# Antibody substitutions against a bacterial DUF3303 domain-containing protein

Target sequence: MKYMIIERYRPGRVKEIYERFDAKGRMMPEGVKYIGSWINTDVTVCYQLMESDSEEKLQEWIRCWSDLVDFEIVPVISSATARGKVFTK

Starting antibody Fv, numbered sequentially along each chain: VH: DVQLQESGPSLVKPSQTLSLTCSVTGDSSTSINWSWIRKFPGNRLEYMGYVSYSGFTGYNPSLKSRISITRDTSKNQYYLDLNSVTTEDTATYYCANFSPHYWGQGTLVTVSA VL: DIVLTQSPATLSVTPGNSVSLSCRASQSVKFLLHWYQQKSHESPRLLIKFADELESGIPSRFSGSGSGTDFTLSINSVETEDFGMYFCQQLRGSLVTFGGGTKLEIK

The two are predicted to dock like this:
């Protein structure tokens, strides 16, 4: 399943986020796939598209960052899939 | 400043259900998972499980048939139910989050006839 | 299930000397390892997060190193308030696990 992850950087922690990223990478567990991410121009919120077969694996990844970042996890589907749901009984 | 407080009975009889409440005060993130951990008399720590922001649960397989972790977000409270207890369930019980680090004070629960 | 083996079980030290505590994982936990101190009748206190990051408010005499399967907590110039239990914790697997602990005591 695909998830849009909204990452709100905790105030004053942005340098520490990038320092950890430079030292340790994203720390992706097996079964979690990074697809892409975009950051607002103020570098306070990241919108990251992920794919995972289980929330348990996604939670494993979230633990690597949750001291620095507030997460909102939104399950998402494509626009084509959404159209199919709207017009199916 | 986030603070955690465990509450519930200090004495439970064998075969009963142990029920504990974790009350959370202060600012809390919507992304925090709340875990239950217990410490046995021999200083061994055991992770019991968690409930996520979205209501997903993960349990220690050794407890999976007996454990339930639930939440009431309107009260900012998190609950542990452990069914069919024995004297081997005597321990100090903590609610916690590991990242960011928050641990409650712990509550001793004795299982005795 | 990831087993953490801490050694030694007990470590006796004269204050002012330096010590190292070992934690070995049965399989790689990458950097997802925390170190805690627990004194009698207290909650665990986080010292080191993610193998080597010092928690805010923890004295700089504490440091962590390692990755993968072999991890070390170092205490430079042990002080009398440092005596107590030390636990490692891994957070990589679906099941969080703890080591059996190392007791640090006065020699």
């Amino acid at each position: 399943m695909k998830y849009m992850i909204i990452e709100r950087y905790r105030p004053g922690r942005v340098k520490e986020i990038y320092e950890r990223f430079d030292a340790k990478g994203r720390m992706m567990p097996e079964g979690v796939k990074y697809i892409g991410s975009w950051i607002n121009t103020d570098v306070t919120v990241c919108y990251q598209l992920m794919e995972s077969d289980s929330e348990e694996k996604l939670q494993e990844w979230i633990r690597c960052w949750s001291d620095l970042v507030d997460f909102e996890i939104v399950p998402v589907i494509s626009s084509a899939t959404a159209r199919g749901k709207v017009f199916t009984k | 400043d986030v603070q955690l407080q465990e509450s519930g009975p200090s004495l439970v009889k064998p075969s009963q259900t142990l029920s504990l409440t974790c009350s959370v005060t202060g600012d809390s993130s919507t992304s925090i998972n709340w875990s239950w951990i217990r410490k046995f008399p021999g200083n061994r720590l055991e992770y019991m499980g968690y409930v996520s922001y979205s209501g997903f649960t993960g349990y220690n397989p050794s407890l999976k048939s007996r454990i339930s972790i639930t939440r009431d977000t309107s009260k900012n409270q998190y609950y542990l139910d452990l069914n069919s207890v024995t004297t081997e369930d005597t321990a100090t019980y903590y609610c916690a989050n590991f990242s960011p680090h928050y641990w409650g004070q712990g509550t001793l629960v004795t299982v005795s006839a | 299930d990831i087993v953490l083996t801490q050694s030694p079980a007990t470590l006796s030290v004269t204050p002012g000397n330096s010590v190292s505590l070992s934690c070995r994982a049965s399989q790689s936990v990458k950097f997802l390892l925390h170190w805690y101190q627990q004194k009698s009748h207290e909650s665990p206190r986080l010292l080191i997060k993610f193998a080597d990051e010092l928690e805010s408010g923890i004295p700089s005499r504490f440091s962590g190193s390692g990755s993968g399967t072999d991890f070390t907590l170092s205490i430079n110039s042990v002080e009398t308030e440092d005596f107590g239990m030390y636990f490692c914790q891994q957070l990589r697997g679906s099941l969080v696990t703890f080591g059996g602990g190392t007791k640090l005591e006065i020699k």

All structures and binding outcomes here were computed, not measured.

## Mutant 1

Heavy N33S with light K30Y and L32R amounted to a large predicted setback. In the starting template, heavy Asn33 had hydrogen-bonded to target Gln59, light Lys30 had grazed target Met28, and light Leu32 had rested against target Cys64. The mutant could not be placed reliably, leaving the cause unclear.

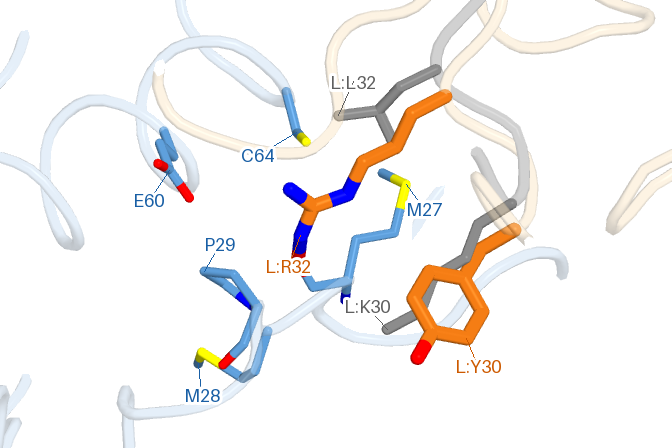
Light L32R and K30Y near target Met27, Met28, Glu60 and Cys64, with old side chains gray, new ones orange and target residues blue. Throughout, dashed lines are the polar contacts of just the one model drawn; the text counts only contacts that most of the models share.

## Mutant 2

The predicted consequence of heavy S54Q and S99K was greatly weakened binding. Heavy Ser54 had hydrogen-bonded to target Glu55, and the heavy Ser99 backbone to target Ser66. No dependable structure showed what the longer replacements did.

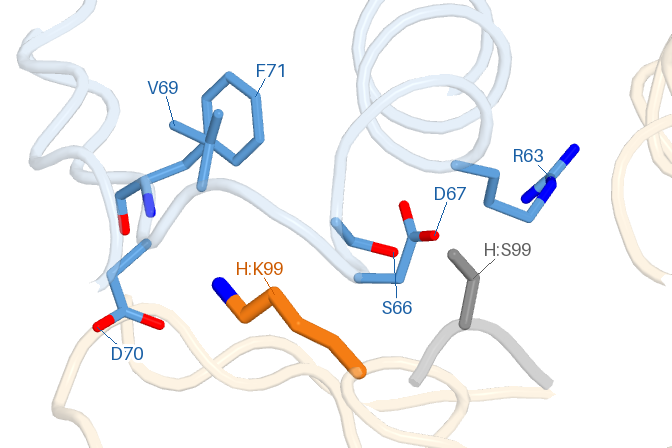
Heavy S99K near target Arg63, Ser66 and Asp67.

## Mutant 3

Binding was modelled for heavy T30V and S31D, which hurt it. Heavy position 30 made no lasting contact either way. Heavy Ser31 had packed against target Phe71 and hydrogen-bonded to its backbone, whereas aspartate only brushed it, plausibly explaining the loss.

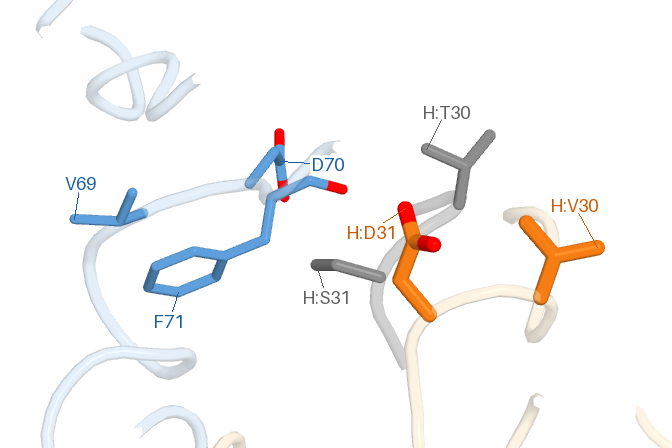
Heavy S31D and T30V near target Val69, Asp70 and Phe71.

## Mutant 4

When heavy S31Y, I32R and S54R and light L32R were introduced, predicted binding improved, making this the template. Heavy Tyr31 traded serine's hydrogen bond for packing across target Phe71 and Glu72.

Each arginine formed a new salt bridge: heavy Arg32 with target Asp70, heavy Arg54 with target Glu55, and light Arg32 with target Glu60. Matching these acidic groups probably helped, though no substitution was tested alone.

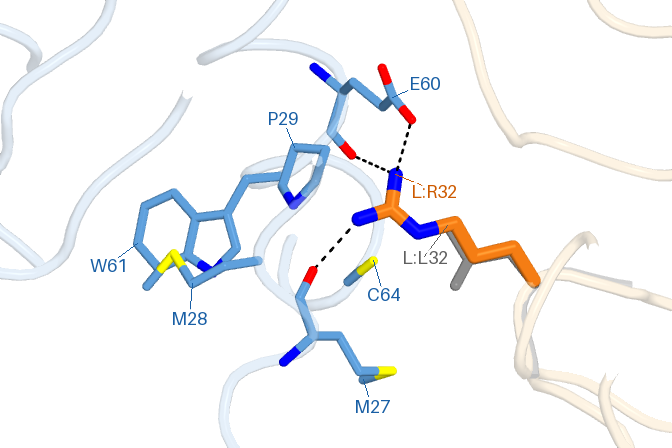
Light L32R near target Met27, Glu60 and Cys64.

## Mutant 5

Heavy G58L and S99Y improved predicted binding and were kept. Heavy Leu58 reached target Glu56, perhaps supplying packing that glycine, with no side chain, could not. Heavy Tyr99 lay against target Asp67 and hydrogen-bonded to it, but gave up serine's bonds to target Arg63 and Ser66.

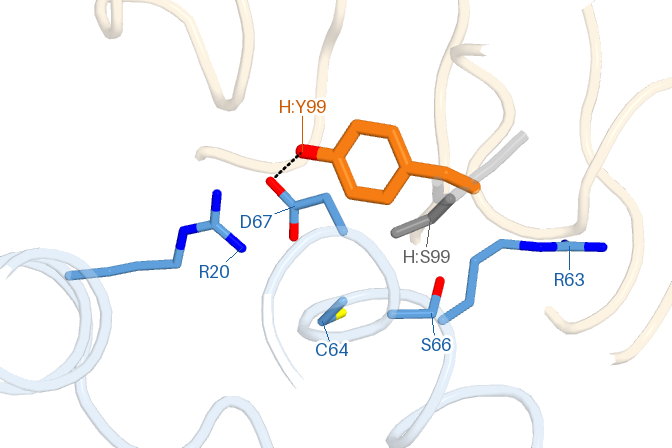
Heavy S99Y near target Arg63, Ser66 and Asp67.

## Mutant 6

Heavy R54S and light R32A were predicted to render the antibody a less potent binder than the template. Heavy Ser54 offered target Glu55 a hydrogen bond instead of a salt bridge, and no longer reached target Ile73 or Pro75. Light Ala32 lost arginine's contacts with target Met27, Glu60 and Cys64. Either shortening could have been responsible.

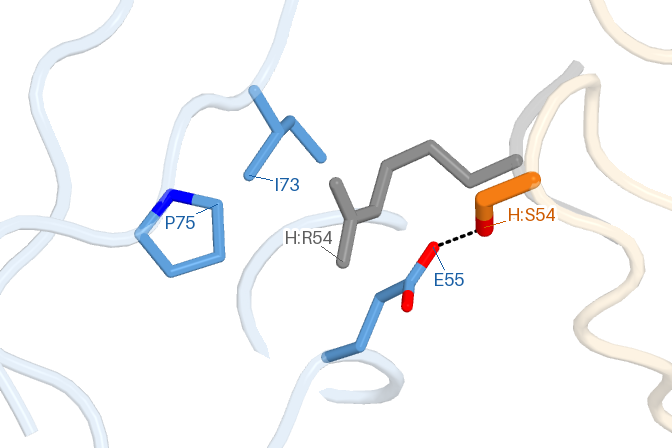
Heavy R54S near target Glu55, Ile73 and Pro75.

## Mutant 7

Heavy R54S and H101F with light R32L added up to a severe predicted setback. The salt bridges to target Glu55 and Glu60 disappeared again, although light Leu32 still touched target Cys64. Heavy Phe101 met target Asp67 as histidine had. Heavy Phe98 also lost packing against target Gln59 and a backbone bond to target Arg63, possibly deepening the decline.

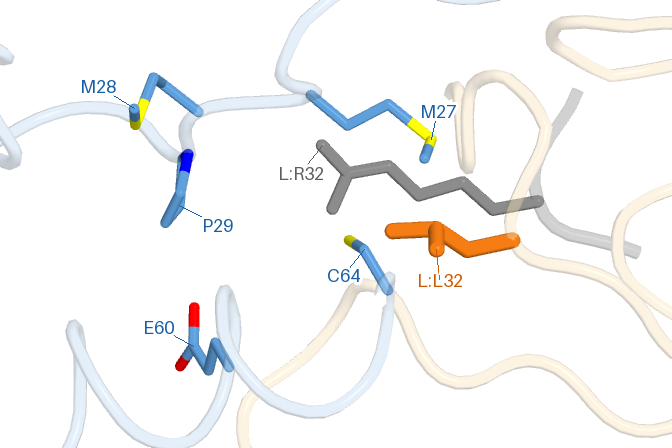
Light R32L near target Met27, Glu60 and Cys64.

## Mutant 8

The computed consequence of heavy Y31S, R32N and Y53R with light S94Y was weakened binding. The heavy substitutions removed, respectively, contact with target Glu72, the salt bridge to target Asp70 and a hydrogen bond to the target Ile73 backbone. Loosening the hold on this strand was a likely cause, though light Tyr94 also lacked serine's hydrogen bond to target Glu56.

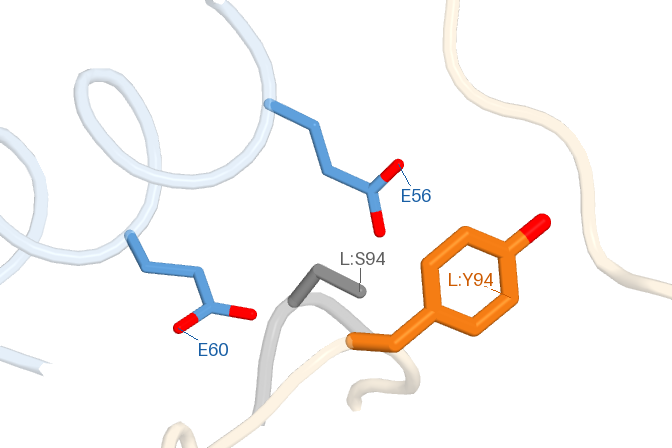
Light S94Y near target Glu56 and Glu60.

## Mutant 9

Binding was computed for heavy Y99S and light V96L, which helped it and joined the template. The restored heavy Ser99 hydrogen-bonded to target Ser66 and the Asp67 backbone. Light Leu96, like valine, leaned on target Arg63, perhaps fitting better with its longer reach. The gain came even though light Arg32 lost its salt bridge to target Glu60.

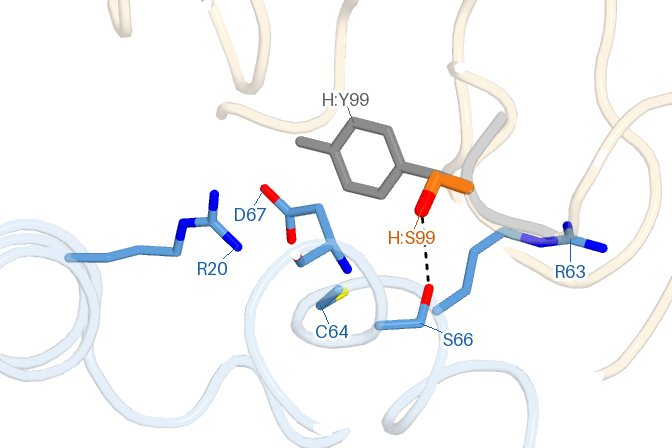
Heavy Y99S near target Ser66 and Asp67.

## Mutant 10

When heavy S52T and light F31V and R32L were introduced, modelled binding improved, and all were carried forward. Heavy Thr52 exchanged a hydrogen bond to target Glu55 for packing against target Gln59. Light Val31 maintained contact with target Lys24, while light Leu32 only skimmed target Met27 and Cys64. These contacts did not readily explain the gain, but light Arg32 appeared dispensable here.

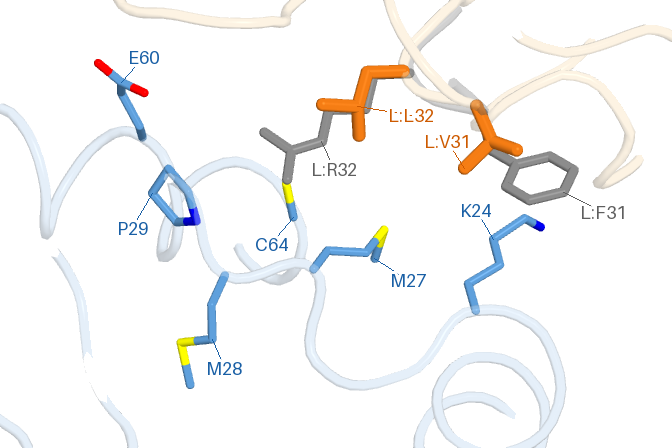
Light R32L and F31V near target Lys24, Met27 and Cys64.

## Mutant 11

Heavy R54N and H101F weakened predicted binding. Neutral heavy Asn54 hydrogen-bonded to target Glu55 but lost the salt bridge and the contacts with target Ile73. Heavy Phe101 stayed against target Asp67. Every mutant that removed heavy Arg54 had fared worse, suggesting that its charge and length mattered, although other substitutions always came along.

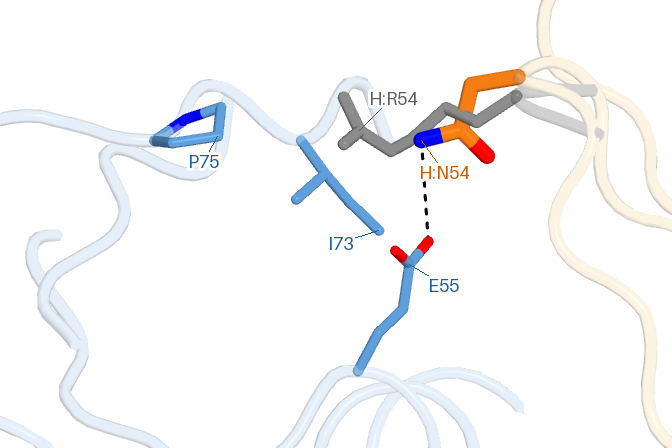
Heavy R54N near target Glu55, Ile73 and Pro75.

## Mutant 12

Heavy F56I and F98Y were predicted to make the antibody bind less potently than the template. Heavy Ile56 preserved packing against target Glu55 and Glu56. Heavy Tyr98 still touched target Arg63 but lost its backbone bond there and its packing with target Gln59 and Ile62. The added hydroxyl may have fitted poorly against this helix.

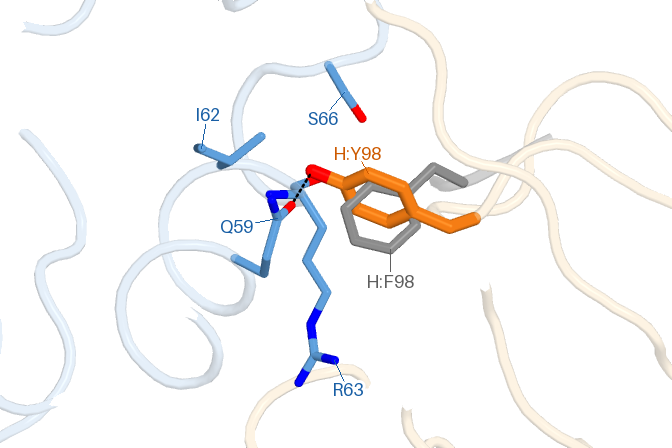
Heavy F98Y near target Gln59, Ile62 and Arg63.

## Mutant 13

Heavy Y50R and L58G with light F50W were, in sum, a predicted setback. Heavy Arg50 gained a salt bridge to target Glu56 but abandoned target Gln59 and Arg63, while heavy Gly58 lost contact. Bulkier light Trp50 met target Arg63 and Cys64, leaving target Arg20, Lys24 and Met27. The new charge pair apparently could not repay the lost packing.

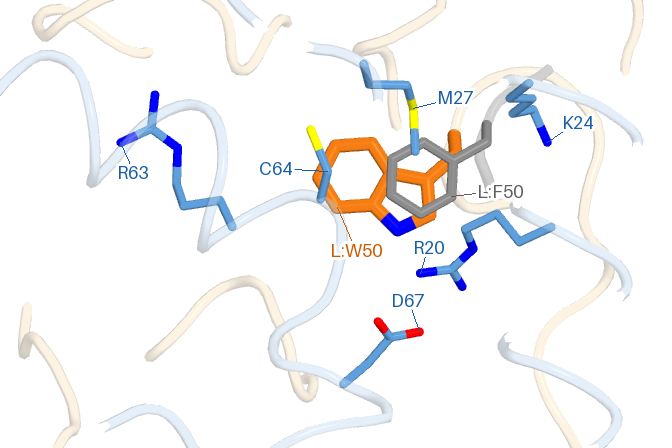
Light F50W near target Arg20, Lys24, Met27, Arg63 and Cys64.

## Mutant 14

The modelled result of heavy Y50F and light S94K was weaker binding. Heavy Phe50 retained tyrosine's packing against target Gln59 and Arg63. Light Lys94 lost serine's hydrogen bond to target Glu56 and, despite the opposite charge, formed no salt bridge, which may account for the decline.

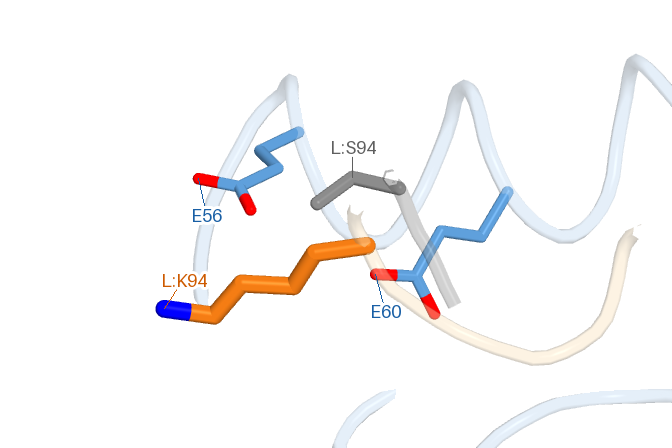
Light S94K near target Glu56 and Glu60.

## Mutant 15

Predicted binding was evaluated for heavy Y31R with light D52N, L95S and L96V, which hurt it. Heavy Arg31 gained a salt bridge to target Glu72 but left target Phe71. Light Asn52 reduced the salt bridge with target Lys24 to a hydrogen bond, and light Val96 scarcely reached target Arg63. Any of these losses could have contributed; light position 95 made no stable contact either way.

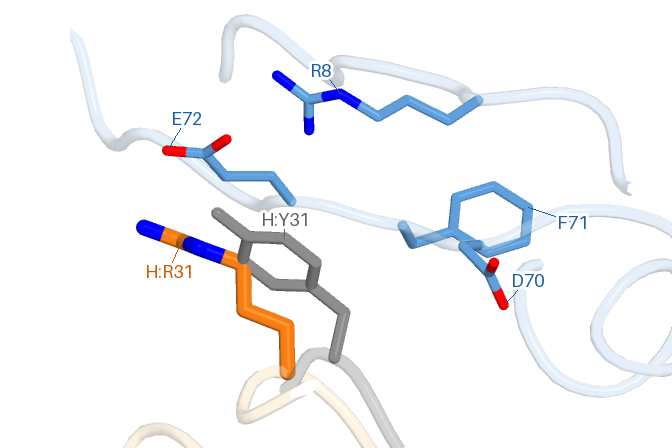
Heavy Y31R near target Phe71 and Glu72.

## The final template and its lessons

Mutant 10 was the best design, with predicted binding far better than at the start. It carried heavy S31Y, I32R, S52T, S54R and G58L, plus light F31V and V96L.

Final sequence: VH: DVQLQESGPSLVKPSQTLSLTCSVTGDSSTYRNWSWIRKFPGNRLEYMGYVTYRGFTLYNPSLKSRISITRDTSKNQYYLDLNSVTTEDTATYYCANFSPHYWGQGTLVTVSA VL: DIVLTQSPATLSVTPGNSVSLSCRASQSVKVLLHWYQQKSHESPRLLIKFADELESGIPSRFSGSGSGTDFTLSINSVETEDFGMYFCQQLRGSLLTFGGGTKLEIK

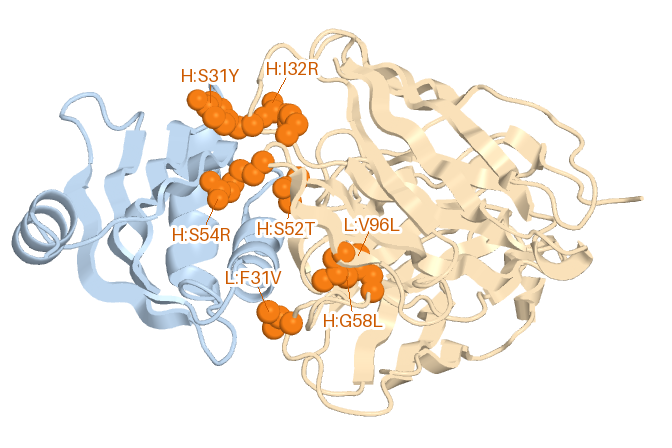
The whole final complex, with the target pale blue, the antibody pale orange and side chains that differ from the start as orange spheres.

Because substitutions came in groups, individual preferences remained inferences. The predictions favored long, positive side chains at heavy 32 and 54, facing target Asp70 and Glu55, and tyrosines at heavy 31 and 53 along the target strand from Phe71 to Ile73. Acidic light Asp52 and Glu53 complemented the target's basic patch at Arg20 and Lys24.

Against the target helices, the predictions favored aromatic packing from heavy Tyr50, heavy Phe98 and light Phe50, leucines at heavy 58 and light 96, and a small hydrogen-bonding residue at light 94. They argued against shortening heavy Arg54, enlarging heavy Phe98 or light Phe50, and adding charge at the expense of established contacts at heavy 31, heavy 50 or light 94.